The target is a nuclear transport factor 2 family protein from a Chloroflexota bacterium: MAPLEIDPPTAARAFADAYFNLLRRGADGSLVLSRDHWRLEEATRDTFRFSAREEDAPDLEVRLDDVERLVWDRLPRQQVRSQIRFVLVSGDLWTFSGAVDESALPDRAVAP

The starting design is a 78-residue minibinder: SMEEDLESLDDQQAMVAMRFREAGAAGDERTLKSLRKVSKQLKDIADELLEKYAGSAEAVRLVKEYTKEFNADTKPYL

Predicted complex (target, then binder):
Amino acid sequence: MAPLEIDPPTAARAFADAYFNLLRRGADGSLVLSRDHWRLEEATRDTFRFSAREEDAPDLEVRLDDVERLVWDRLPRQQVRSQIRFVLVSGDLWTFSGAVDESALPDRAVAP
Amino acid sequence: SMEEDLESLDDQQAMVAMRFREAGAAGDERTLKSLRKVSKQLKDIADELLEKYAGSAEAVRLVKEYTKEFNADTKPYL
């Protein structure tokens, strides 16, 4: 499946009530796999806030002014698991992967 | 829980394998170098799960199966 650009309200619905892995890529190409697992806790017009499954991890906040675009695509080998990528204006890339609610996404209209 | 930990490993390996294929197709050696470091982190995570769930034959089997698939998927780019 080709990557699909989505808007913030669509991404918020797609995150569902599930915990996601996070892979961060810096503008310099460096990659860091988060040790923590993230659930979308609150989505406003201005921010997405994630809480960690792990007790000692602080909340993660993404301001939408910092987001250039949001992209959804499927993980290989898994039909119900996908990734939502936050392409940041800084050049950073944050990739959340997990059990995305595909009924929220436009491409689902093609499948019966 | 054991089920959550196993699902997380499978998802992490799938996500990273996809990044390997993308970087490999683009000839992006800087990204491949960083991905090799992340691959070592995933090996450590898999080893931690093998230790944590050593008493579960099913968990051990799944970790080894997932890792075998990950290694096969990423071998061309190492």

The site is built from target strands and their neighboring loops. It mixes nonpolar side chains (L23, L31, L33, P76) with polar ones (N21, Q78, Q83) and several arginines (R53, R77, R81, R85). The binder meets it mainly with helices 1 and 2, while helix 3 reaches target R77.

Nothing here is measured in a lab: every structure is computed, and every effect is judged by how a prediction model rates the interface. Each design is made from, and compared with, the best one so far, called the reference.

## Design 1: position 10

What does D to R at position 10 do to the binder's first helix? The design is predicted to bind worse. The aspartate hydrogen bonds to target Q78, whereas the arginine only grazes target R77. Giving up that bond for so little may explain the setback, and the starting design remains the reference.

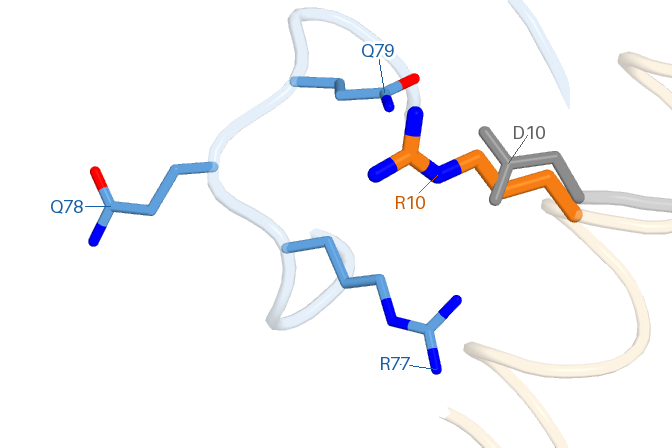
D to R at binder position 10 near target R77, Q78 and Q79, with the old side chain gray, the new one orange and target residues blue. These views use one predicted model apiece and draw its polar contacts as dashes; the discussion ignores those that don't recur across predictions.

## Design 2: position 42

How does helix 2 take L to G at position 42? It comes out far behind in the prediction. The leucine rests against target L33, and with glycine the model cannot place the binder reliably. Glycine removes the nonpolar side chain and also tends to loosen helices, so either effect could be responsible.

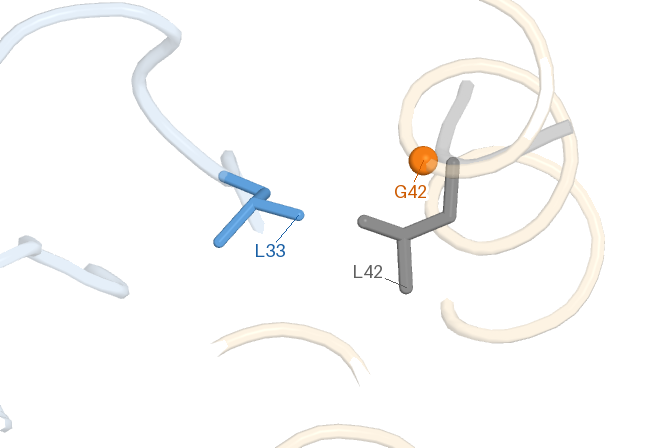
L to G at binder position 42, beside target L33.

## Design 3: position 34

What about S to M at position 34? This mutation is predicted to be deleterious. The serine lies against target L31 and hydrogen bonds to its backbone. Methionine keeps the packing but has no hydroxyl to make the bond, which is a plausible cause. Elsewhere, binder D5 loses its salt bridge to target R53.

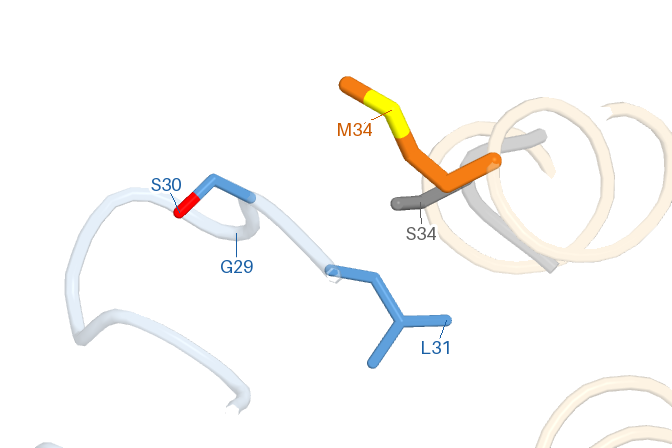
S to M at binder position 34, with target G29, S30 and L31.

## Design 4: position 12

Does Q to E at position 12 make a difference? The design is predicted to bind far worse. The glutamine nestles against target N21 and L33 and hydrogen bonds to N21, while the mutant yields no trustworthy complex. Glutamate has nearly the same shape, so the likely trouble is its negative charge or its inability to donate a hydrogen bond.

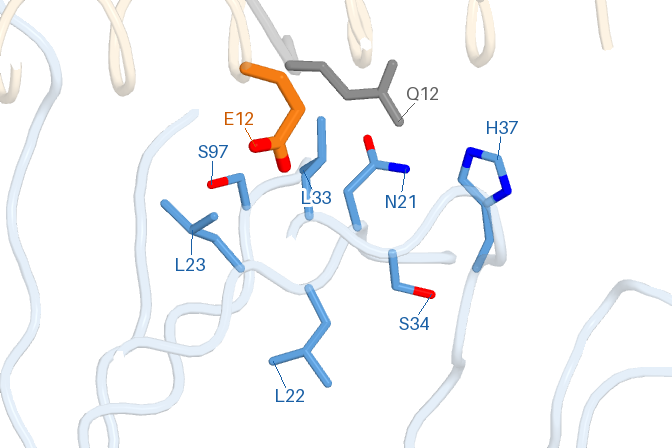
Q to E at binder position 12, among target residues including N21, L33 and H37.

## Design 5: positions 10, 34 and 69

What happens with D to T at position 10, S to Y at position 34 and E to Y at position 69? Together they are predicted to be strongly deleterious. The original residues bond to target Q78, the L31 backbone and R77, respectively. The new complex is too uncertain to show which change matters most.

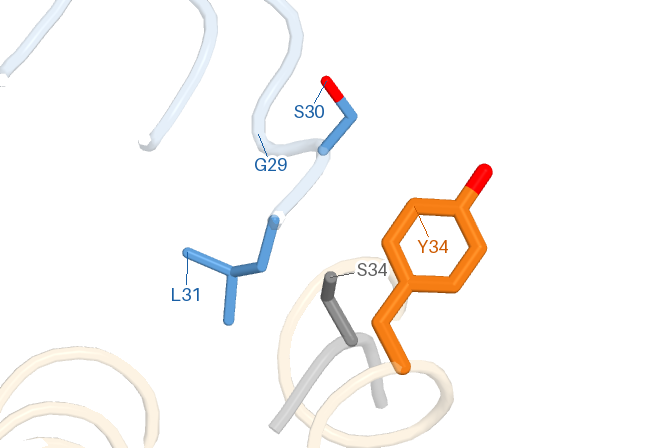
S to Y at binder position 34, next to target G29, S30 and L31.

## Design 6: positions 12, 22 and 35

How does Q to E at position 12 fare alongside E to Y at position 22 and L to Y at position 35? The prediction puts this design far behind. In the reference, binder E22 pairs with target R85 and binder L35 leans on target L31, but the new contacts cannot be read reliably. The position 12 mutation causes a large drop alone, so we learn only that the tyrosines do not rescue it.

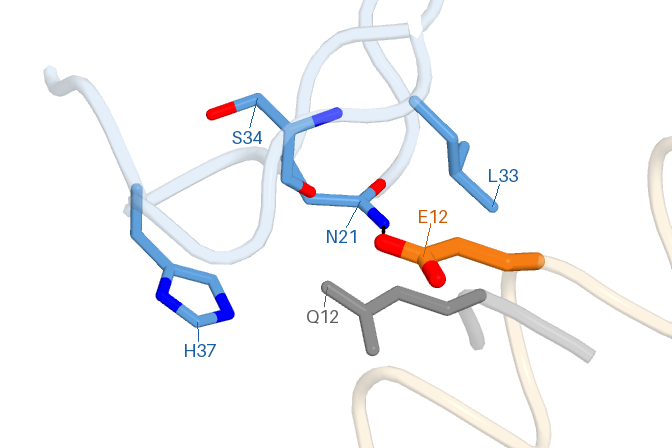
Q to E at binder position 12, with target N21, L33, S34 and H37.

## Design 7: positions 4, 5 and 7

What if helix 1 receives E to T at position 4, D to I at position 5 and E to R at position 7? Predicted binding is much worse. Originally, binder E4 brushes target R53, while binder D5 and E7 form salt bridges with target R53 and R81. The model finds no convincing placement afterward. Removing acids and adding an arginine may suit this positively charged patch poorly.

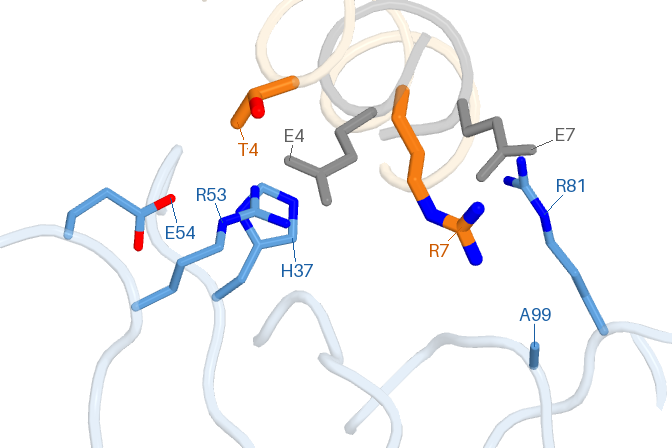
E to T at binder position 4 and E to R at position 7, near target residues including R53 and R81.

## Design 8: position 7

And E to L at position 7, on its own? This is also predicted to be strongly deleterious. Leucine cannot reproduce the glutamate's salt bridge to target R81, and the binder's placement becomes uncertain. The mutation removes both charge and hydrogen bonding ability, so it does not tell us which the position needs.

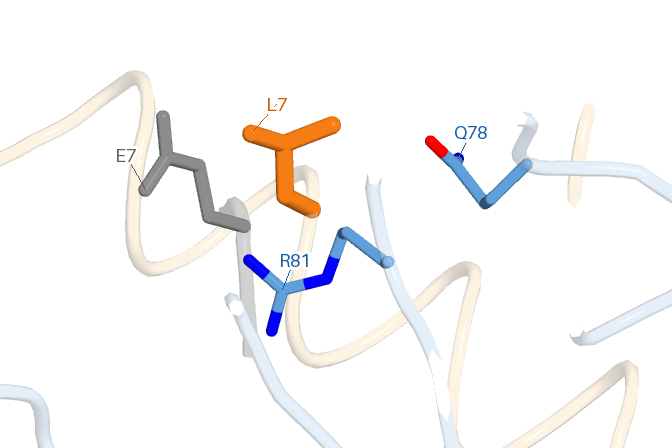
E to L at binder position 7, beside target Q78 and R81.

## Design 9: positions 35, 41 and 42

How does helix 2 respond to L to Y at position 35, Q to L at position 41 and L to I at position 42? The design falls far behind in the prediction. The original side chains cover target L31 and L33, and binder Q41 hydrogen bonds to the backbone of the latter. Leucine cannot make that bond, and the other shapes may fit poorly, but there is no dependable structure to check.

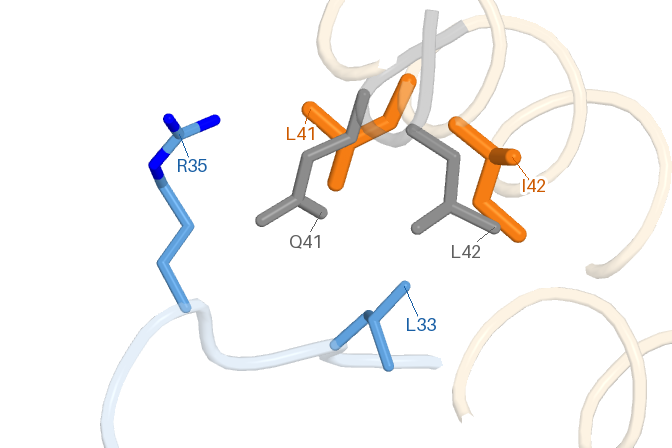
Q to L at binder position 41 and L to I at position 42, with target L33 and R35.

## Design 10: positions 10, 18 and 41

What comes of D to W at position 10, M to Q at position 18 and Q to K at position 41? The combination is predicted to bind far worse. It replaces the partners of target Q78, P76 and L33 at once and leaves the model unsure where the binder sits. No single mutation can be blamed, and the starting design is still the reference.

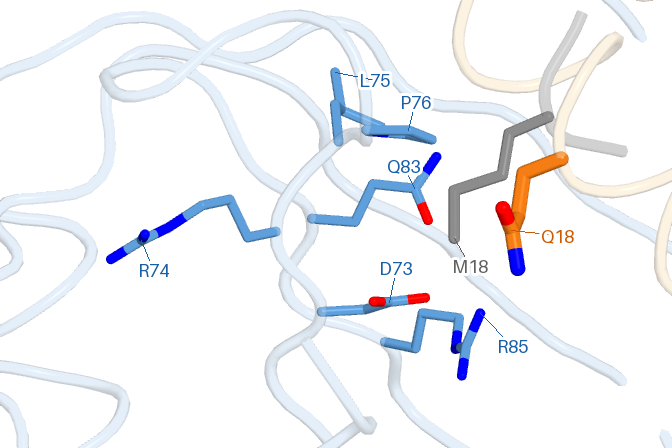
M to Q at binder position 18, near target residues including P76 and Q83.

## Design 11: positions 7, 19 and 75

What happens with E to Q at position 7, R to H at position 19 and K to R at position 75? The design comes out far ahead in the prediction, and all three mutations enter the reference.

Binder Q7 lies against target R81 in place of the salt bridge, so a negative charge is not essential there. Binder R19 hydrogen bonds to target Q83 but sits close to the like charge of target R85, whereas H19 settles on target L23 and T95. Less repulsion and new packing could explain the gain, though no design isolates this mutation. Binder position 75 has no lasting target contact before or after.

Meanwhile, binder S34 shifts its hydrogen bond from the backbone of target L31 to that of G29. Binder D5 and R30 lose their links to target R53 and D28.

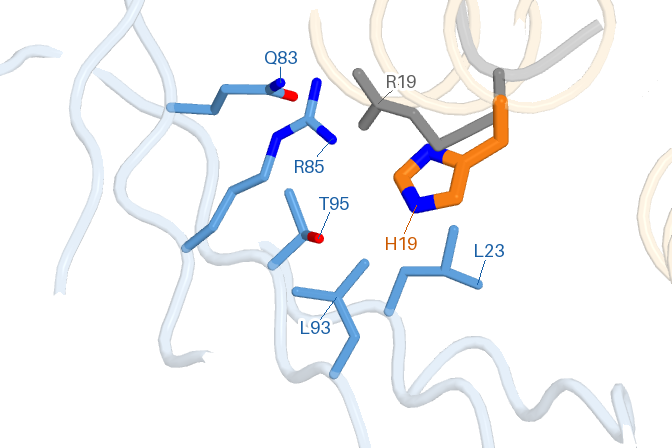
R to H at binder position 19, with target L23, Q83, R85, L93 and T95.

## Design 12: position 34

Does S to N at position 34 change anything? It is predicted to be about neutral, so serine stays. Asparagine gives up packing against target S30 but still touches target L31 and bonds to the G29 backbone. Set beside the methionine result, this suggests that a small hydrogen bond donor suits the position.

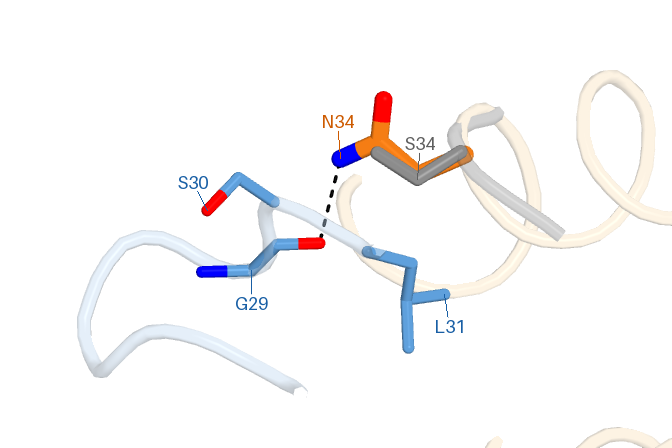
S to N at binder position 34, beside target G29, S30 and L31.

## Design 13: position 10

What does D to R at position 10 do in the current reference? This time it is predicted to bind better, and it is carried forward. The arginine lies along target Q78, replacing the aspartate's hydrogen bond, and binder Q7 and D11 now bond to that residue. Binder A14 gains contact with target P76, while binder E69 loses its salt bridge to target R77.

The same mutation comes out behind in design 1, so context matters. Perhaps the glutamine now at position 7 helps take over the aspartate's job.

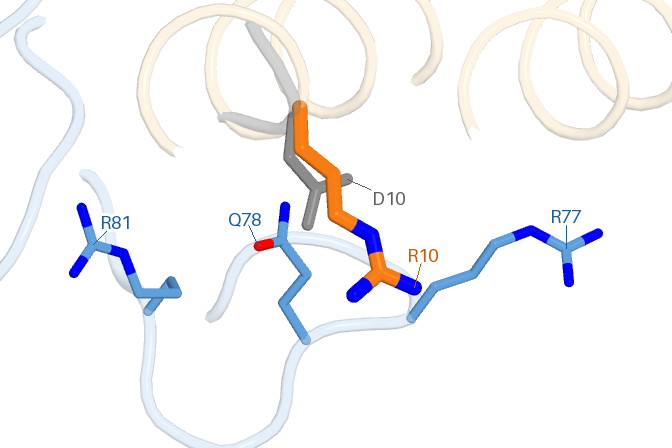
D to R at binder position 10, with target R77, Q78 and R81.

## Design 14: positions 3, 12 and 14

How about E to R at position 3, Q to K at position 12 and A to T at position 14? The prediction is roughly level, and the reference stands. Binder position 3 makes no regular contact either way, and threonine touches target L75 and P76 as alanine does. Lysine preserves the glutamine's packing and its bond to target N21, which fits the idea that position 12 needs a donor.

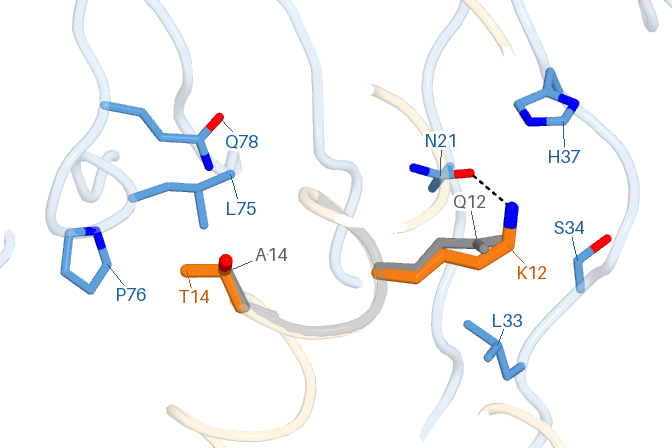
Q to K at binder position 12 and A to T at position 14, near target residues including N21, L33, L75 and P76.

## Design 15: positions 11, 31 and 42

What follows from D to N at position 11, T to F at position 31 and L to R at position 42? The set is predicted to be strongly deleterious. Binder D11 touches target L75, bonds to Q78 and pairs with R81, while asparagine only skims the area. Binder R42 hardly reaches target L33, and binder Q12 loses its bond to target N21. These losses seem to outweigh gains such as the phenylalanine's packing against target R25 and L31.

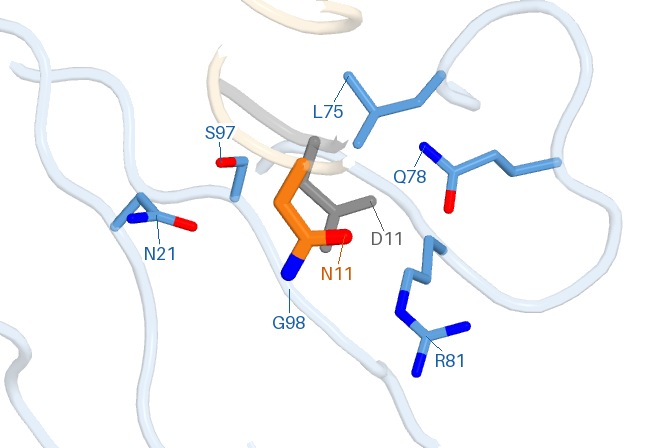
D to N at binder position 11, among target residues including L75, Q78 and R81.

## Design 16: positions 30, 34 and 45

Where do R to K at position 30, S to E at position 34 and I to Y at position 45 leave the design? It lands far behind in the prediction. The lysine bonds to the backbone of target D28 and the tyrosine reaches target R35, but glutamate cannot donate serine's bond to target G29. Binder Q12 and Q41 also lose their bonds to target N21 and L33, hinting at a wider disturbance.

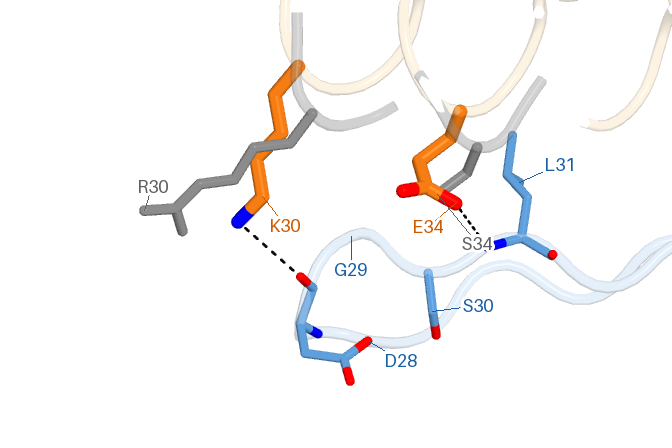
S to E at binder position 34 and R to K at position 30, with target D28, G29, S30 and L31.

## Design 17: positions 12, 14 and 31

What is the effect of Q to H at position 12, A to F at position 14 and T to F at position 31? Binding is predicted to be much worse. Histidine bonds to the backbone of target S34 instead of to target N21. Binder F14 meets target L75, R77 and Q78, and binder F31 meets target R25 and L31. Binder D11 leaves target L75 and Q78 for N21, possibly crowded out by the ring at position 14, though the effects cannot be separated.

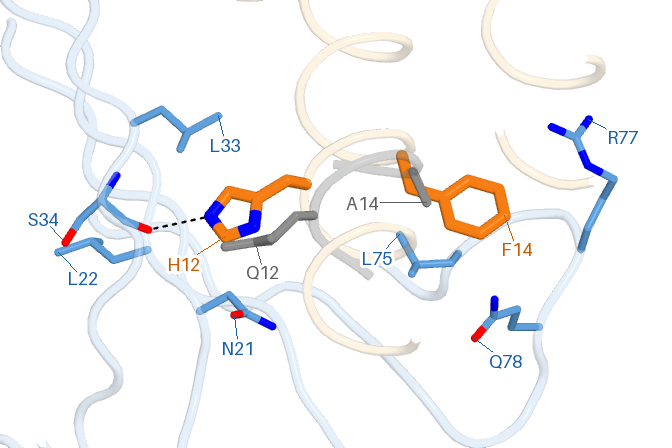
Q to H at binder position 12 and A to F at position 14, near target residues including N21, S34, L75 and Q78.

## Design 18: position 44

Does reversing a charge, with D to K at position 44, matter? The mutation is predicted to be essentially neutral and is not kept. Neither side chain has a consistent contact with the target, which probably explains the indifference.

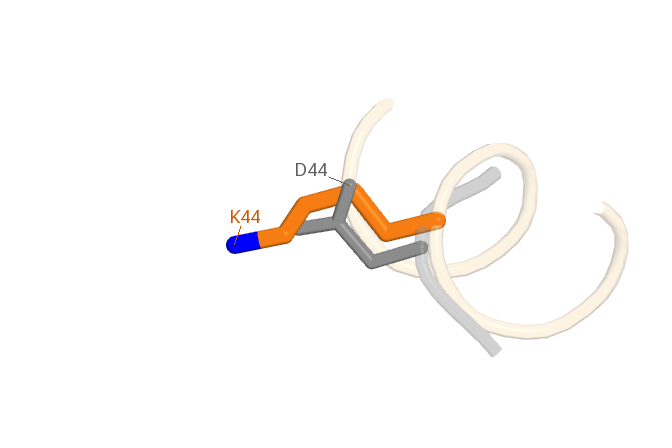
D to K at binder position 44, with no target residue close enough to draw.

## Design 19: positions 22, 35 and 48

What about E to D at position 22, L to Q at position 35 and E to R at position 48? This design is predicted to bind far worse. The shorter aspartate loses the salt bridge to target R85, glutamine keeps little of leucine's contact with target L31, and position 48 drops a faint contact with target R35. Binder S34 also loses its bond to target G29. Extra packing by binder M15 and H19 apparently does not compensate.

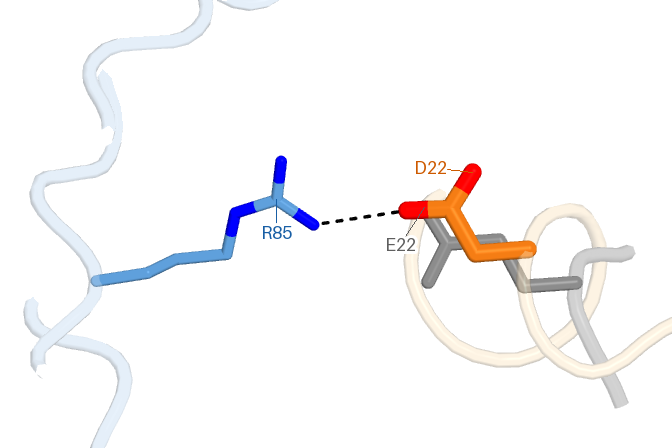
E to D at binder position 22, with target R85.

## What the predictions favor

The best design is design 13, which is predicted to bind far better than the start. It carries E to Q at position 7, D to R at position 10, R to H at position 19 and K to R at position 75.

Its sequence is: SMEEDLQSLRDQQAMVAMHFREAGAAGDERTLKSLRKVSKQLKDIADELLEKYAGSAEAVRLVKEYTKEFNADTRPYL

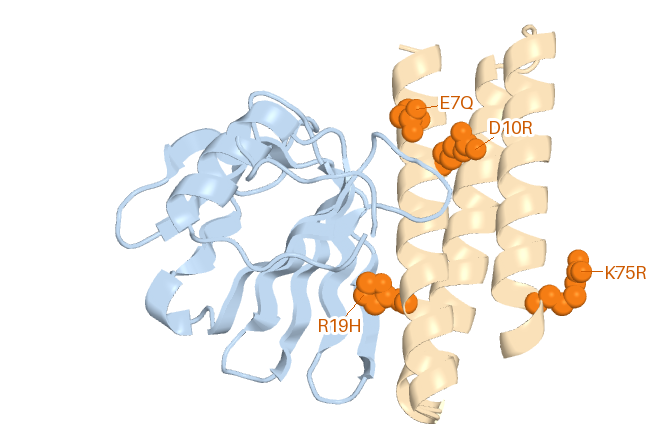
The whole final complex, with the target pale blue, the binder pale orange and side chains that differ from the start as orange spheres.

On binder helix 1, the predictions favor a polar network around target Q78 and R81: glutamine at position 7, aspartate at 11 and, in that setting, arginine at 10. Target N21 is best served by binder S8 and a flexible donor, glutamine or lysine, at 12. A small residue at 14, methionines at 15 and 18 and histidine at 19 supply packing, while glutamate at 22 has the reach for target R85. Several of these preferences rest on combined mutations or on contacts alone.

On helix 2, they favor leucines at 35 and 42 against target L31 and L33, with donors facing the target backbone: serine or asparagine at 34 and glutamine at 41. Helix 3 adds a salt bridge from binder D73 to target R77.

The clearest things to avoid in the binder are leucine at 7, glutamate at 12, methionine at 34 and glycine at 42. More broadly, the predictions disfavor new bulky contacts that come at the expense of the hydrogen bonds to target N21, G29 and Q78.